Editing a minibinder against a dTDP-fucosamine acetyltransferase

The target, dTDP-fucosamine acetyltransferase from a Bacillota bacterium: MDDLFILQPMVKDQIPAIAEIVAENRVFQRYQYNPQKIIHMLETAYDAKDILLTALENGKVRGFVWMQEQAVFGMSAYVKLIAVDYQHHQRGIGQLLMTAVESIAQKNGPNLFVLTSMDNLIAQKFYLRLGYESIGVIRNYVLPGVDELMMRKTWGSLRKE

The starting binder, 68 residues long: MEEIWVAIRDKKKGKMEELPHIPNITPEEREEIFRLADEIAETKDEEERERLLEKLIKLLEEIEAKQQ

Predicted structure:
Amino acid sequence: MDDLFILQPMVKDQIPAIAEIVAENRVFQRYQYNPQKIIHMLETAYDAKDILLTALENGKVRGFVWMQEQAVFGMSAYVKLIAVDYQHHQRGIGQLLMTAVESIAQKNGPNLFVLTSMDNLIAQKFYLRLGYESIGVIRNYVLPGVDELMMRKTWGSLRKE
Amino acid sequence: MEEIWVAIRDKKKGKMEELPHIPNITPEEREEIFRLADEIAETKDEEERERLLEKLIKLLEEIEAKQQ
């Protein structure tokens, strides 16, 4: 039995389903991501023309990724948020989403950055398997007492020479 | 014009097989892709499902070829 996924740019009608996926995730609940906040963030990102992709199975949203192309030092792409419906975890959806945004990021530069908390070992292992490397800890960065790990995948230097 | 990525997860290998990126699909092409995807999702006979998957892959290849 084969799974078929289609990834496409997010449309506004999908925002409520995405907000539920994010709000039900305990990792994001720590950061006070409630559905109303998520909806407003996504509407703003949509209007700003950020990279927003959804993973669909049989017309249903299974996962989502939000990338900003010129975020890190104004030069490099950054995944702002990635979430997969917990009921559909371990089906490769996160990898699909990351592969798609990596392809998009490479059009503008050779780096893609992510950020995850130091205690989120599941996310760290996920990124390591995808070829990301740890580059540094940002202590006490988003929430008091919570350290963030910056990781990066690279395909080269910003300049060839 | 819309863009999509299509992936098929081979359950036997447990890994995603294909992720073709199809930029600039027409509304008619998008409708056909999604119609096939819905049919595949609703088909329970494994042999018929495989045939439909091959049909979808062939359609994606044809669309890709037209885009140079």

The target site comprised an N-terminal strand (D3 to P9), an adjacent helix (L96 to K107), and nearby residues including L53, L56 and R91. The binder's first strand paired with the target strand, with W5, A7 and R9 making backbone hydrogen bonds to target L7, F5 and D3, respectively. All structures and outcomes here were computed, not measured in a laboratory. Each mutant was built from, and compared with, the best design so far, called the incumbent.

The first mutant, L19Y with D38S, was a predicted wash, and the starting design stayed. Binder L19, on the second strand, had rested on target L96 and T99, while D38, on the first helix, had grazed target N58. The mutant had no reliable pose, so its contacts could not be read.

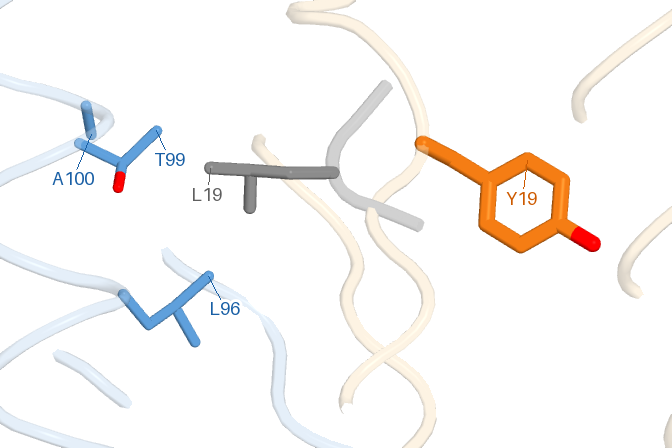
L19Y beside target L96, T99 and A100, with the old side chain gray, the new one orange and target residues blue. These views use one predicted model apiece and draw its polar contacts as dashes; the discussion ignores those that don't recur across predictions.

A7I with L53R was predicted to bind more loosely than the incumbent. Binder A7 had lain against target L96, and binder L53, on the second helix, had brushed target D2. Isoleucine may have crowded the strand pairing, but the pose was uncertain and neither edit was tested alone.

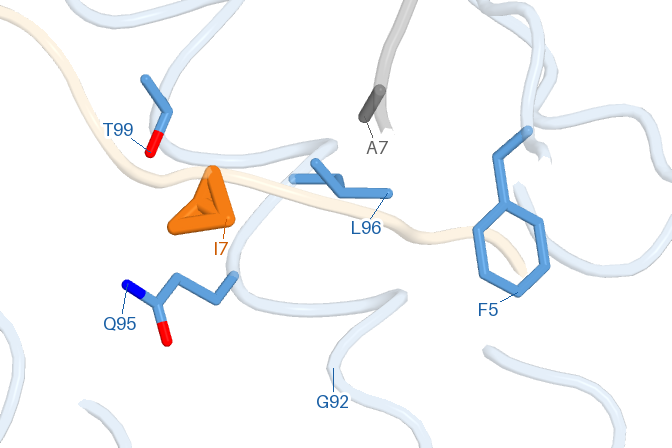
A7I, laid onto the earlier design's pose, near target F5, L96 and T99.

R9E with P20Y brought a large predicted gain of affinity and became the incumbent. Binder E9 kept the backbone bond to target D3 but traded a salt bridge for like-charge proximity, while escaping the positive charge of target R91. Position 20, on the second strand, had no steady target contact as either residue. Binder I4 and V6 now packed on target Q8 and I6, respectively, though the contacts did not readily explain so large a gain.

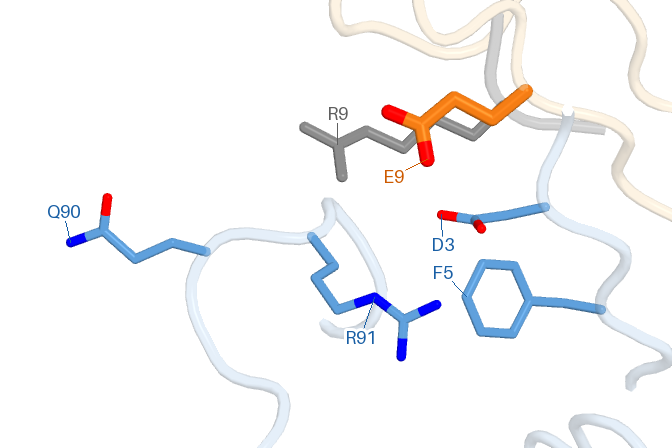
R9E near target D3, F5 and R91.

Modelled affinity decreased after E3P with E9N. Binder N9 kept its backbone bond and removed the charge conflict with target D3. In the N-terminal loop, however, binder E3 had formed a salt bridge with target K107, whereas proline only packed on target P9. Binder I4 also left target Q8. Either edit could have been responsible.

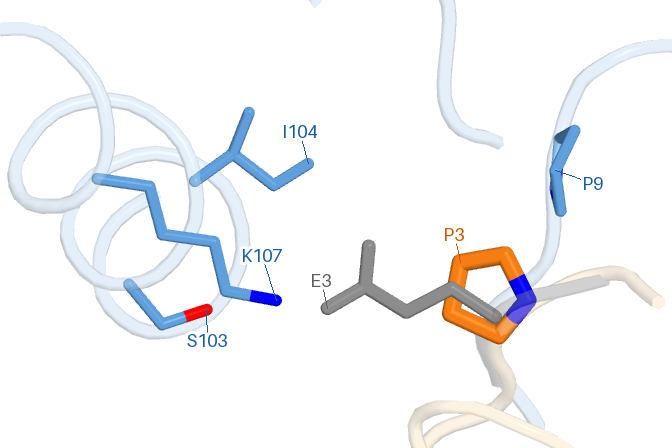
E3P near target P9, I104 and K107.

With E9R in place, the target was predicted to be engaged better, and this mutant took over. The restored arginine regained its salt bridge to target D3 and hydrogen-bonded to the backbone of target R91, apparently outweighing the repulsion between the two arginines. The incumbent now differed from the start only by P20Y, which therefore earned the credit for the earlier gain. Proline lacks a backbone NH and suits strands poorly, so replacing it may have steadied the binder's fold.

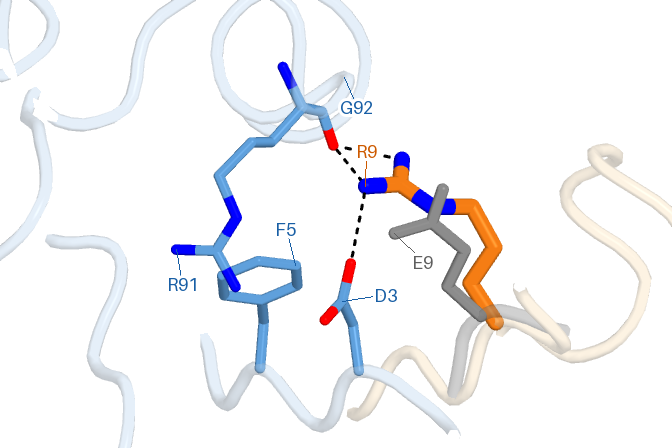
E9R near target D3, R91 and G92.

W5I fell far short of the incumbent in the prediction. The broad ring of binder W5 had covered target L7, L53, A100 and I104, spanning strand and helix. Isoleucine kept the backbone bond but packed only on A100, suggesting that this hydrophobic patch needed reach as well as a nonpolar side chain.

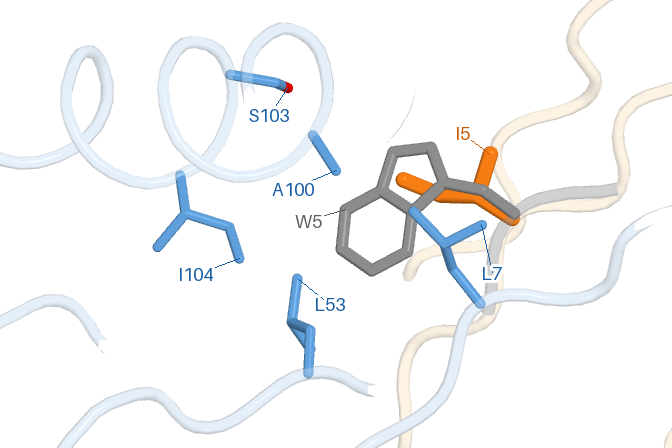
W5I among target L7, L53, A100 and I104.

The computed outcome for H21Y was a loss. Binder H21, on the second strand, had only skimmed target S103, and tyrosine added a hydrogen bond to target K107. The contacts did not explain the loss, but they showed that an extra hydrogen bond need not improve a design.

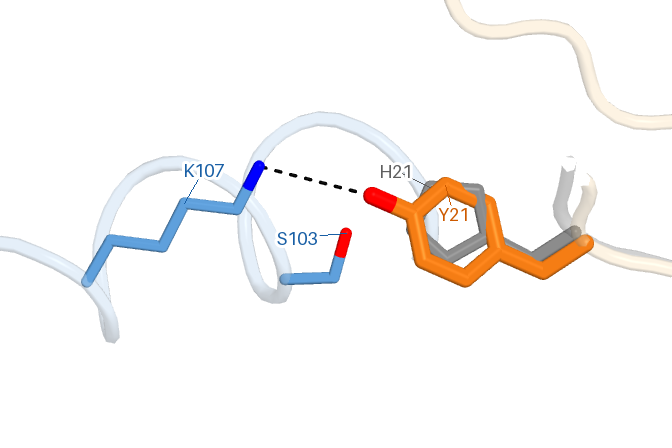
H21Y near target S103 and K107.

R49P was expected to be a looser binder than the incumbent. Binder R49 had made glancing contact with target M1 and D2, which proline gave up. Since position 49 lay in the second helix, proline may also have distorted the fold.

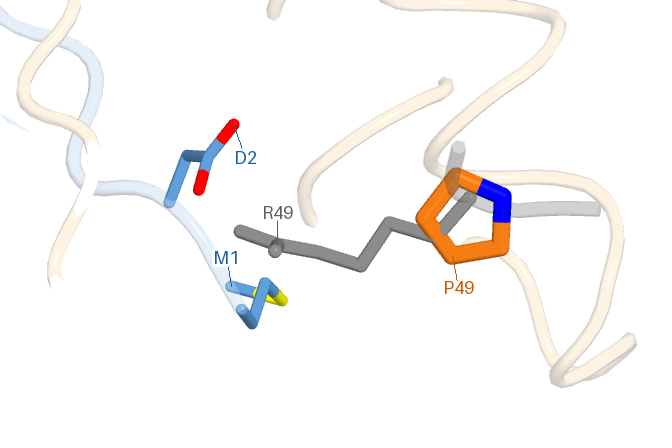
R49P near target M1 and D2.

For V6T, the prediction was a large loss of affinity. Binder V6, in the pairing strand, had packed on target I6, and the mutant could not be placed with confidence. Threonine has nearly the shape of valine but swaps a methyl for a hydroxyl, so polarity in a hydrophobic contact was the likely problem.

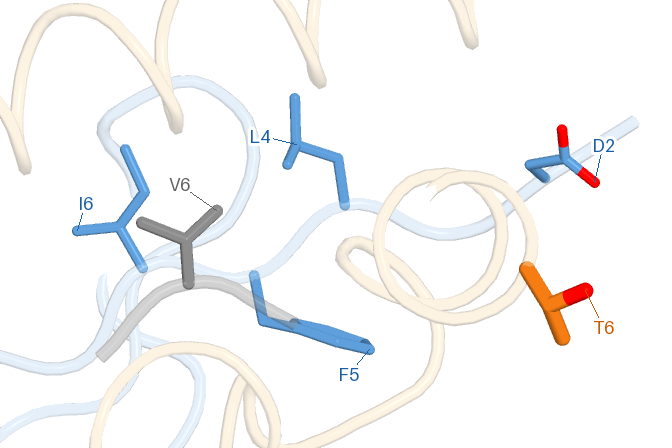
V6T, laid onto the earlier design's pose, near target L4, F5 and I6.

Expected affinity dropped after I8T with K12A. Binder position 8, in the same strand, stayed in marginal contact with target D3 and L4. Binder loop residue 12 lost its faint contact with target M1, and binder L53 came away from target D2. These small changes singled out neither edit.

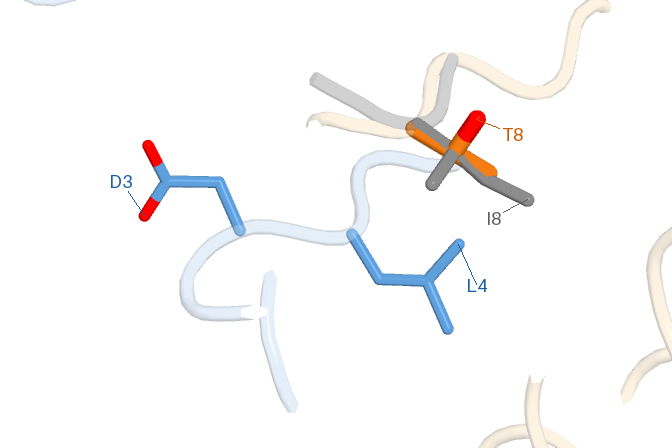
I8T near target D3 and L4.

With R9D, the binder engaged the target less well in the model. Aspartate preserved the strand pairing but lost the salt bridge to target D3 and the contacts with target R91. Like glutamate before it, it set a negative charge beside D3, a plausible reason that both trailed arginine.

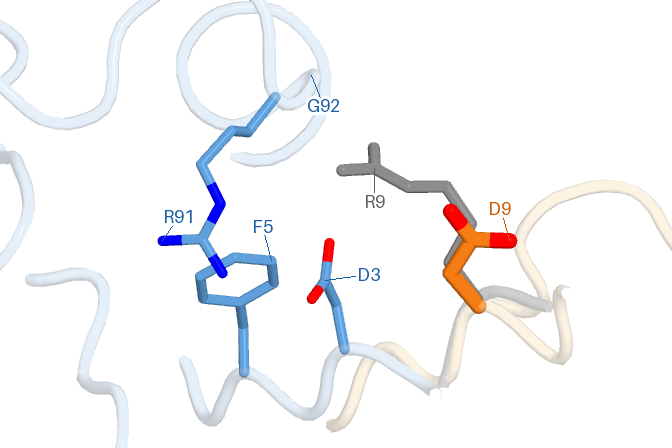
R9D near target D3, F5 and R91.

V6L with I8H was predicted to underperform the incumbent badly. Binder V6 had sat on target I6, and binder I8 at the edge of target D3 and L4, but no dependable pose emerged for the mutant. Both edits removed beta-branched residues, which favor strands, and may have disturbed the pairing.

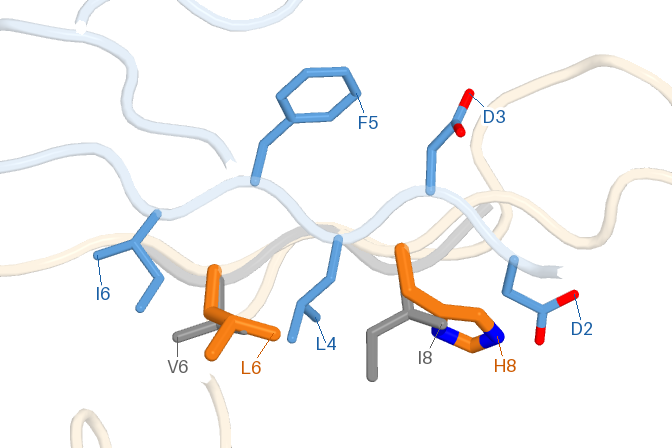
V6L and I8H near target D3, L4 and I6.

W5Q with L19Y came out as a large computed loss. Binder Q5 kept its backbone bond but, of the hydrophobic patch, packed only on target A100. Binder position 19 shifted from target T99 to L96, and binder R9 lost its salt bridge. The resemblance to W5I pointed to the missing tryptophan, although this pair could not prove it.

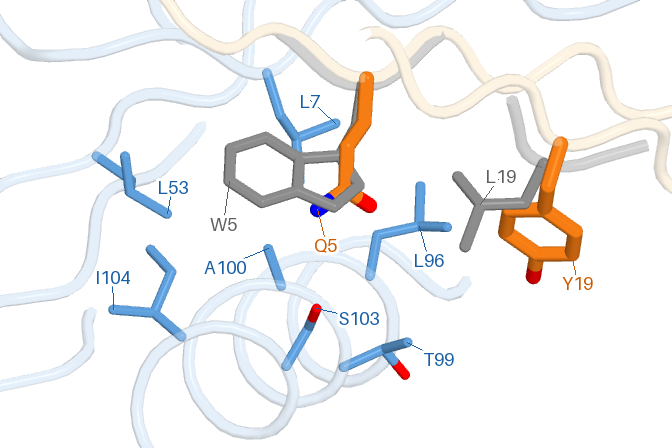
W5Q and L19Y near target L7, L53, L96, T99, A100 and I104.

E3M with D10R was predicted to be about level with the incumbent and was not kept. Binder M3 exchanged the salt bridge to target K107 for packing on target I104. Binder loop residue R10 removed a like-charge pairing with target D2 but hardly reached it, and binder K11 lost a salt bridge to target D3. Gains and losses may have cancelled.

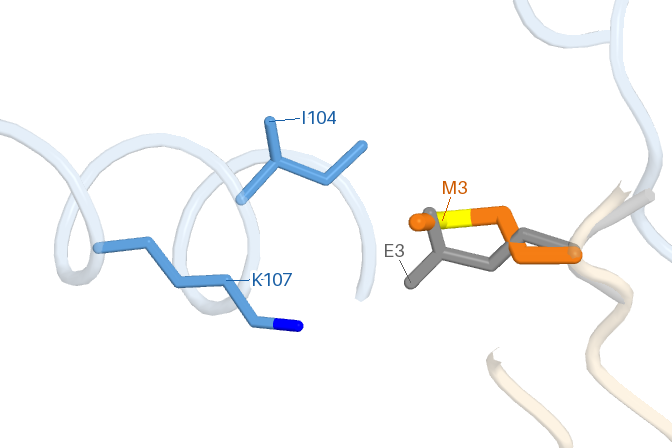
E3M near target I104 and K107.

R30G with L56E was predicted to lower affinity. In the binder's first helix, glycine lost the hydrogen bond from R30 to target Q8. In the second, binder E56 still touched target L4, but brought a charge to a hydrophobic contact. Binder R9 also lost its salt bridge. Either edit, or both, could have hurt.

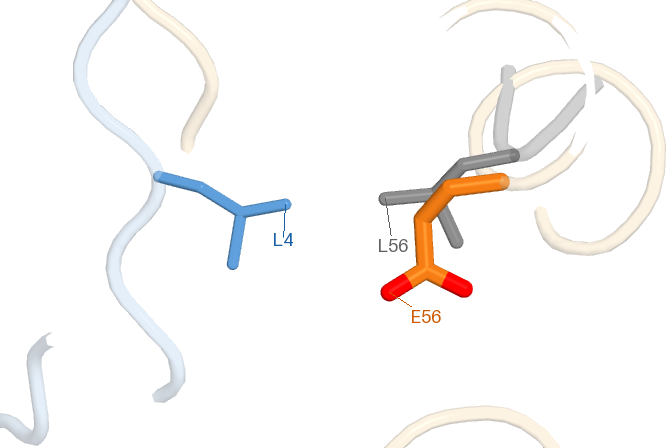
L56E beside target L4.

I4Y was modelled to engage the target far worse. At the start of the binder's pairing strand, tyrosine packed on target Q8 as isoleucine had. However, binder V6 lost target I6, and binder R30 lost its hydrogen bond to Q8. The larger ring seemed to have displaced its neighbors.

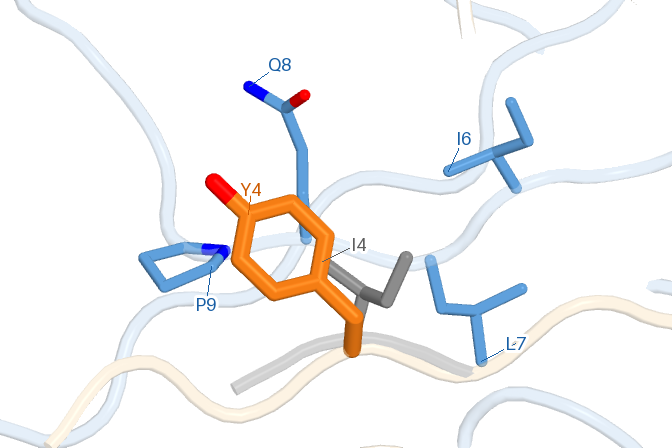
I4Y near target I6, Q8 and P9.

D10W with L19Y outperformed the incumbent in the prediction and replaced it. Binder W10 removed the negative charge near target D2 while scarcely touching it. Binder Y19 covered both target L96 and T99, where leucine had by then reached only T99, and binder I8 packed on target L4. Binder R9 lost its salt bridge, so that contact was evidently dispensable here. Broader packing and relieved repulsion were both plausible causes, and neither edit was isolated.

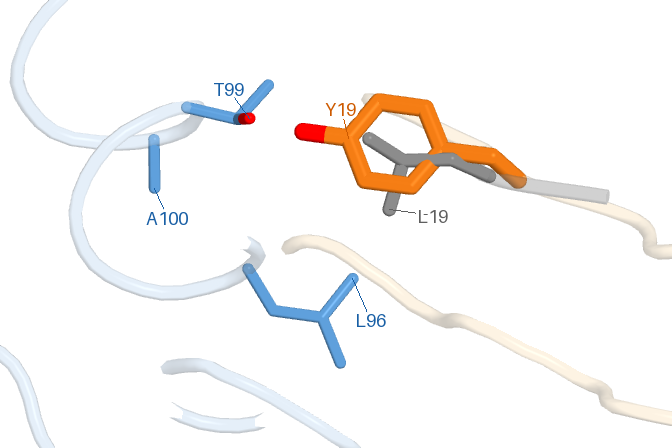
L19Y near target L96, T99 and A100.

A7E was a large predicted loss. Binder E7 kept the backbone bond to target F5 and packed on target F5 and L96, probably at the cost of burying a charge between hydrophobic side chains. Binder R9 recovered its salt bridge, but binder I40 lost target L4, and binder R49 lost a hydrogen bond to the backbone of target D2.

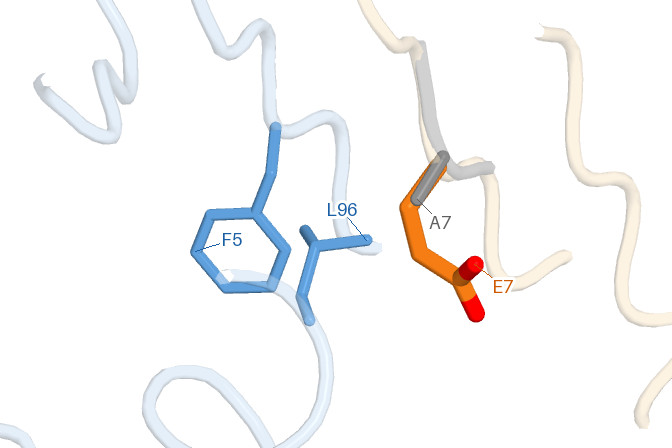
A7E beside target F5 and L96.

The best design overall was therefore the D10W and L19Y mutant, which also carried P20Y. It had a confidently modelled interface and was predicted to bind far better than the start.

Its sequence: MEEIWVAIRWKKKGKMEEYYHIPNITPEEREEIFRLADEIAETKDEEERERLLEKLIKLLEEIEAKQQ

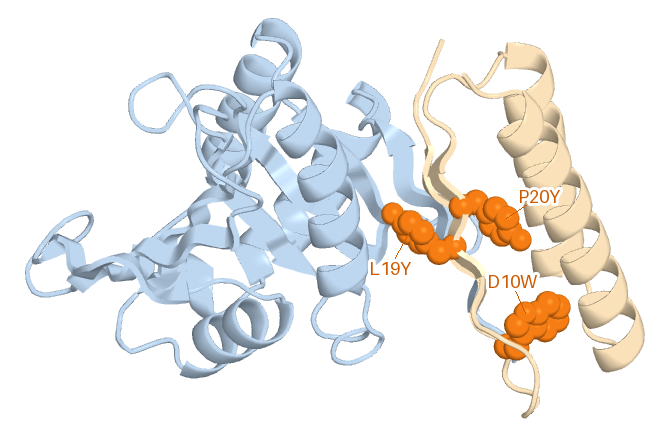
The final complex, with the target pale blue, the binder pale orange and side chains that differ from the start as orange spheres.

Against this target, the predictions favored a binder strand paired with target D3, F5 and L7 and carrying closely fitted side chains. They favored tryptophan at binder position 5 to fill the patch of target L7, L53, A100 and I104, valine at 6 against target I6, a small uncharged residue at 7 against target L96, and isoleucine over tyrosine at 4. Arginine was preferred at 9, near target D3 and R91. Tyrosine beat proline at 20 without steadily touching the target, while tyrosine at 19, over target L96 and T99, was supported only together with W10. Binder R30 at target Q8 and binder L56 at target L4 looked worth keeping, though they were only tested together.

The predictions disfavored shrinking binder position 5, adding polarity at 6, placing acids at 7 or 9, and putting tyrosine at 21 or proline at helical position 49. Backbone pairing survived in several mutants with large predicted losses, so the side chains along it also had to fit.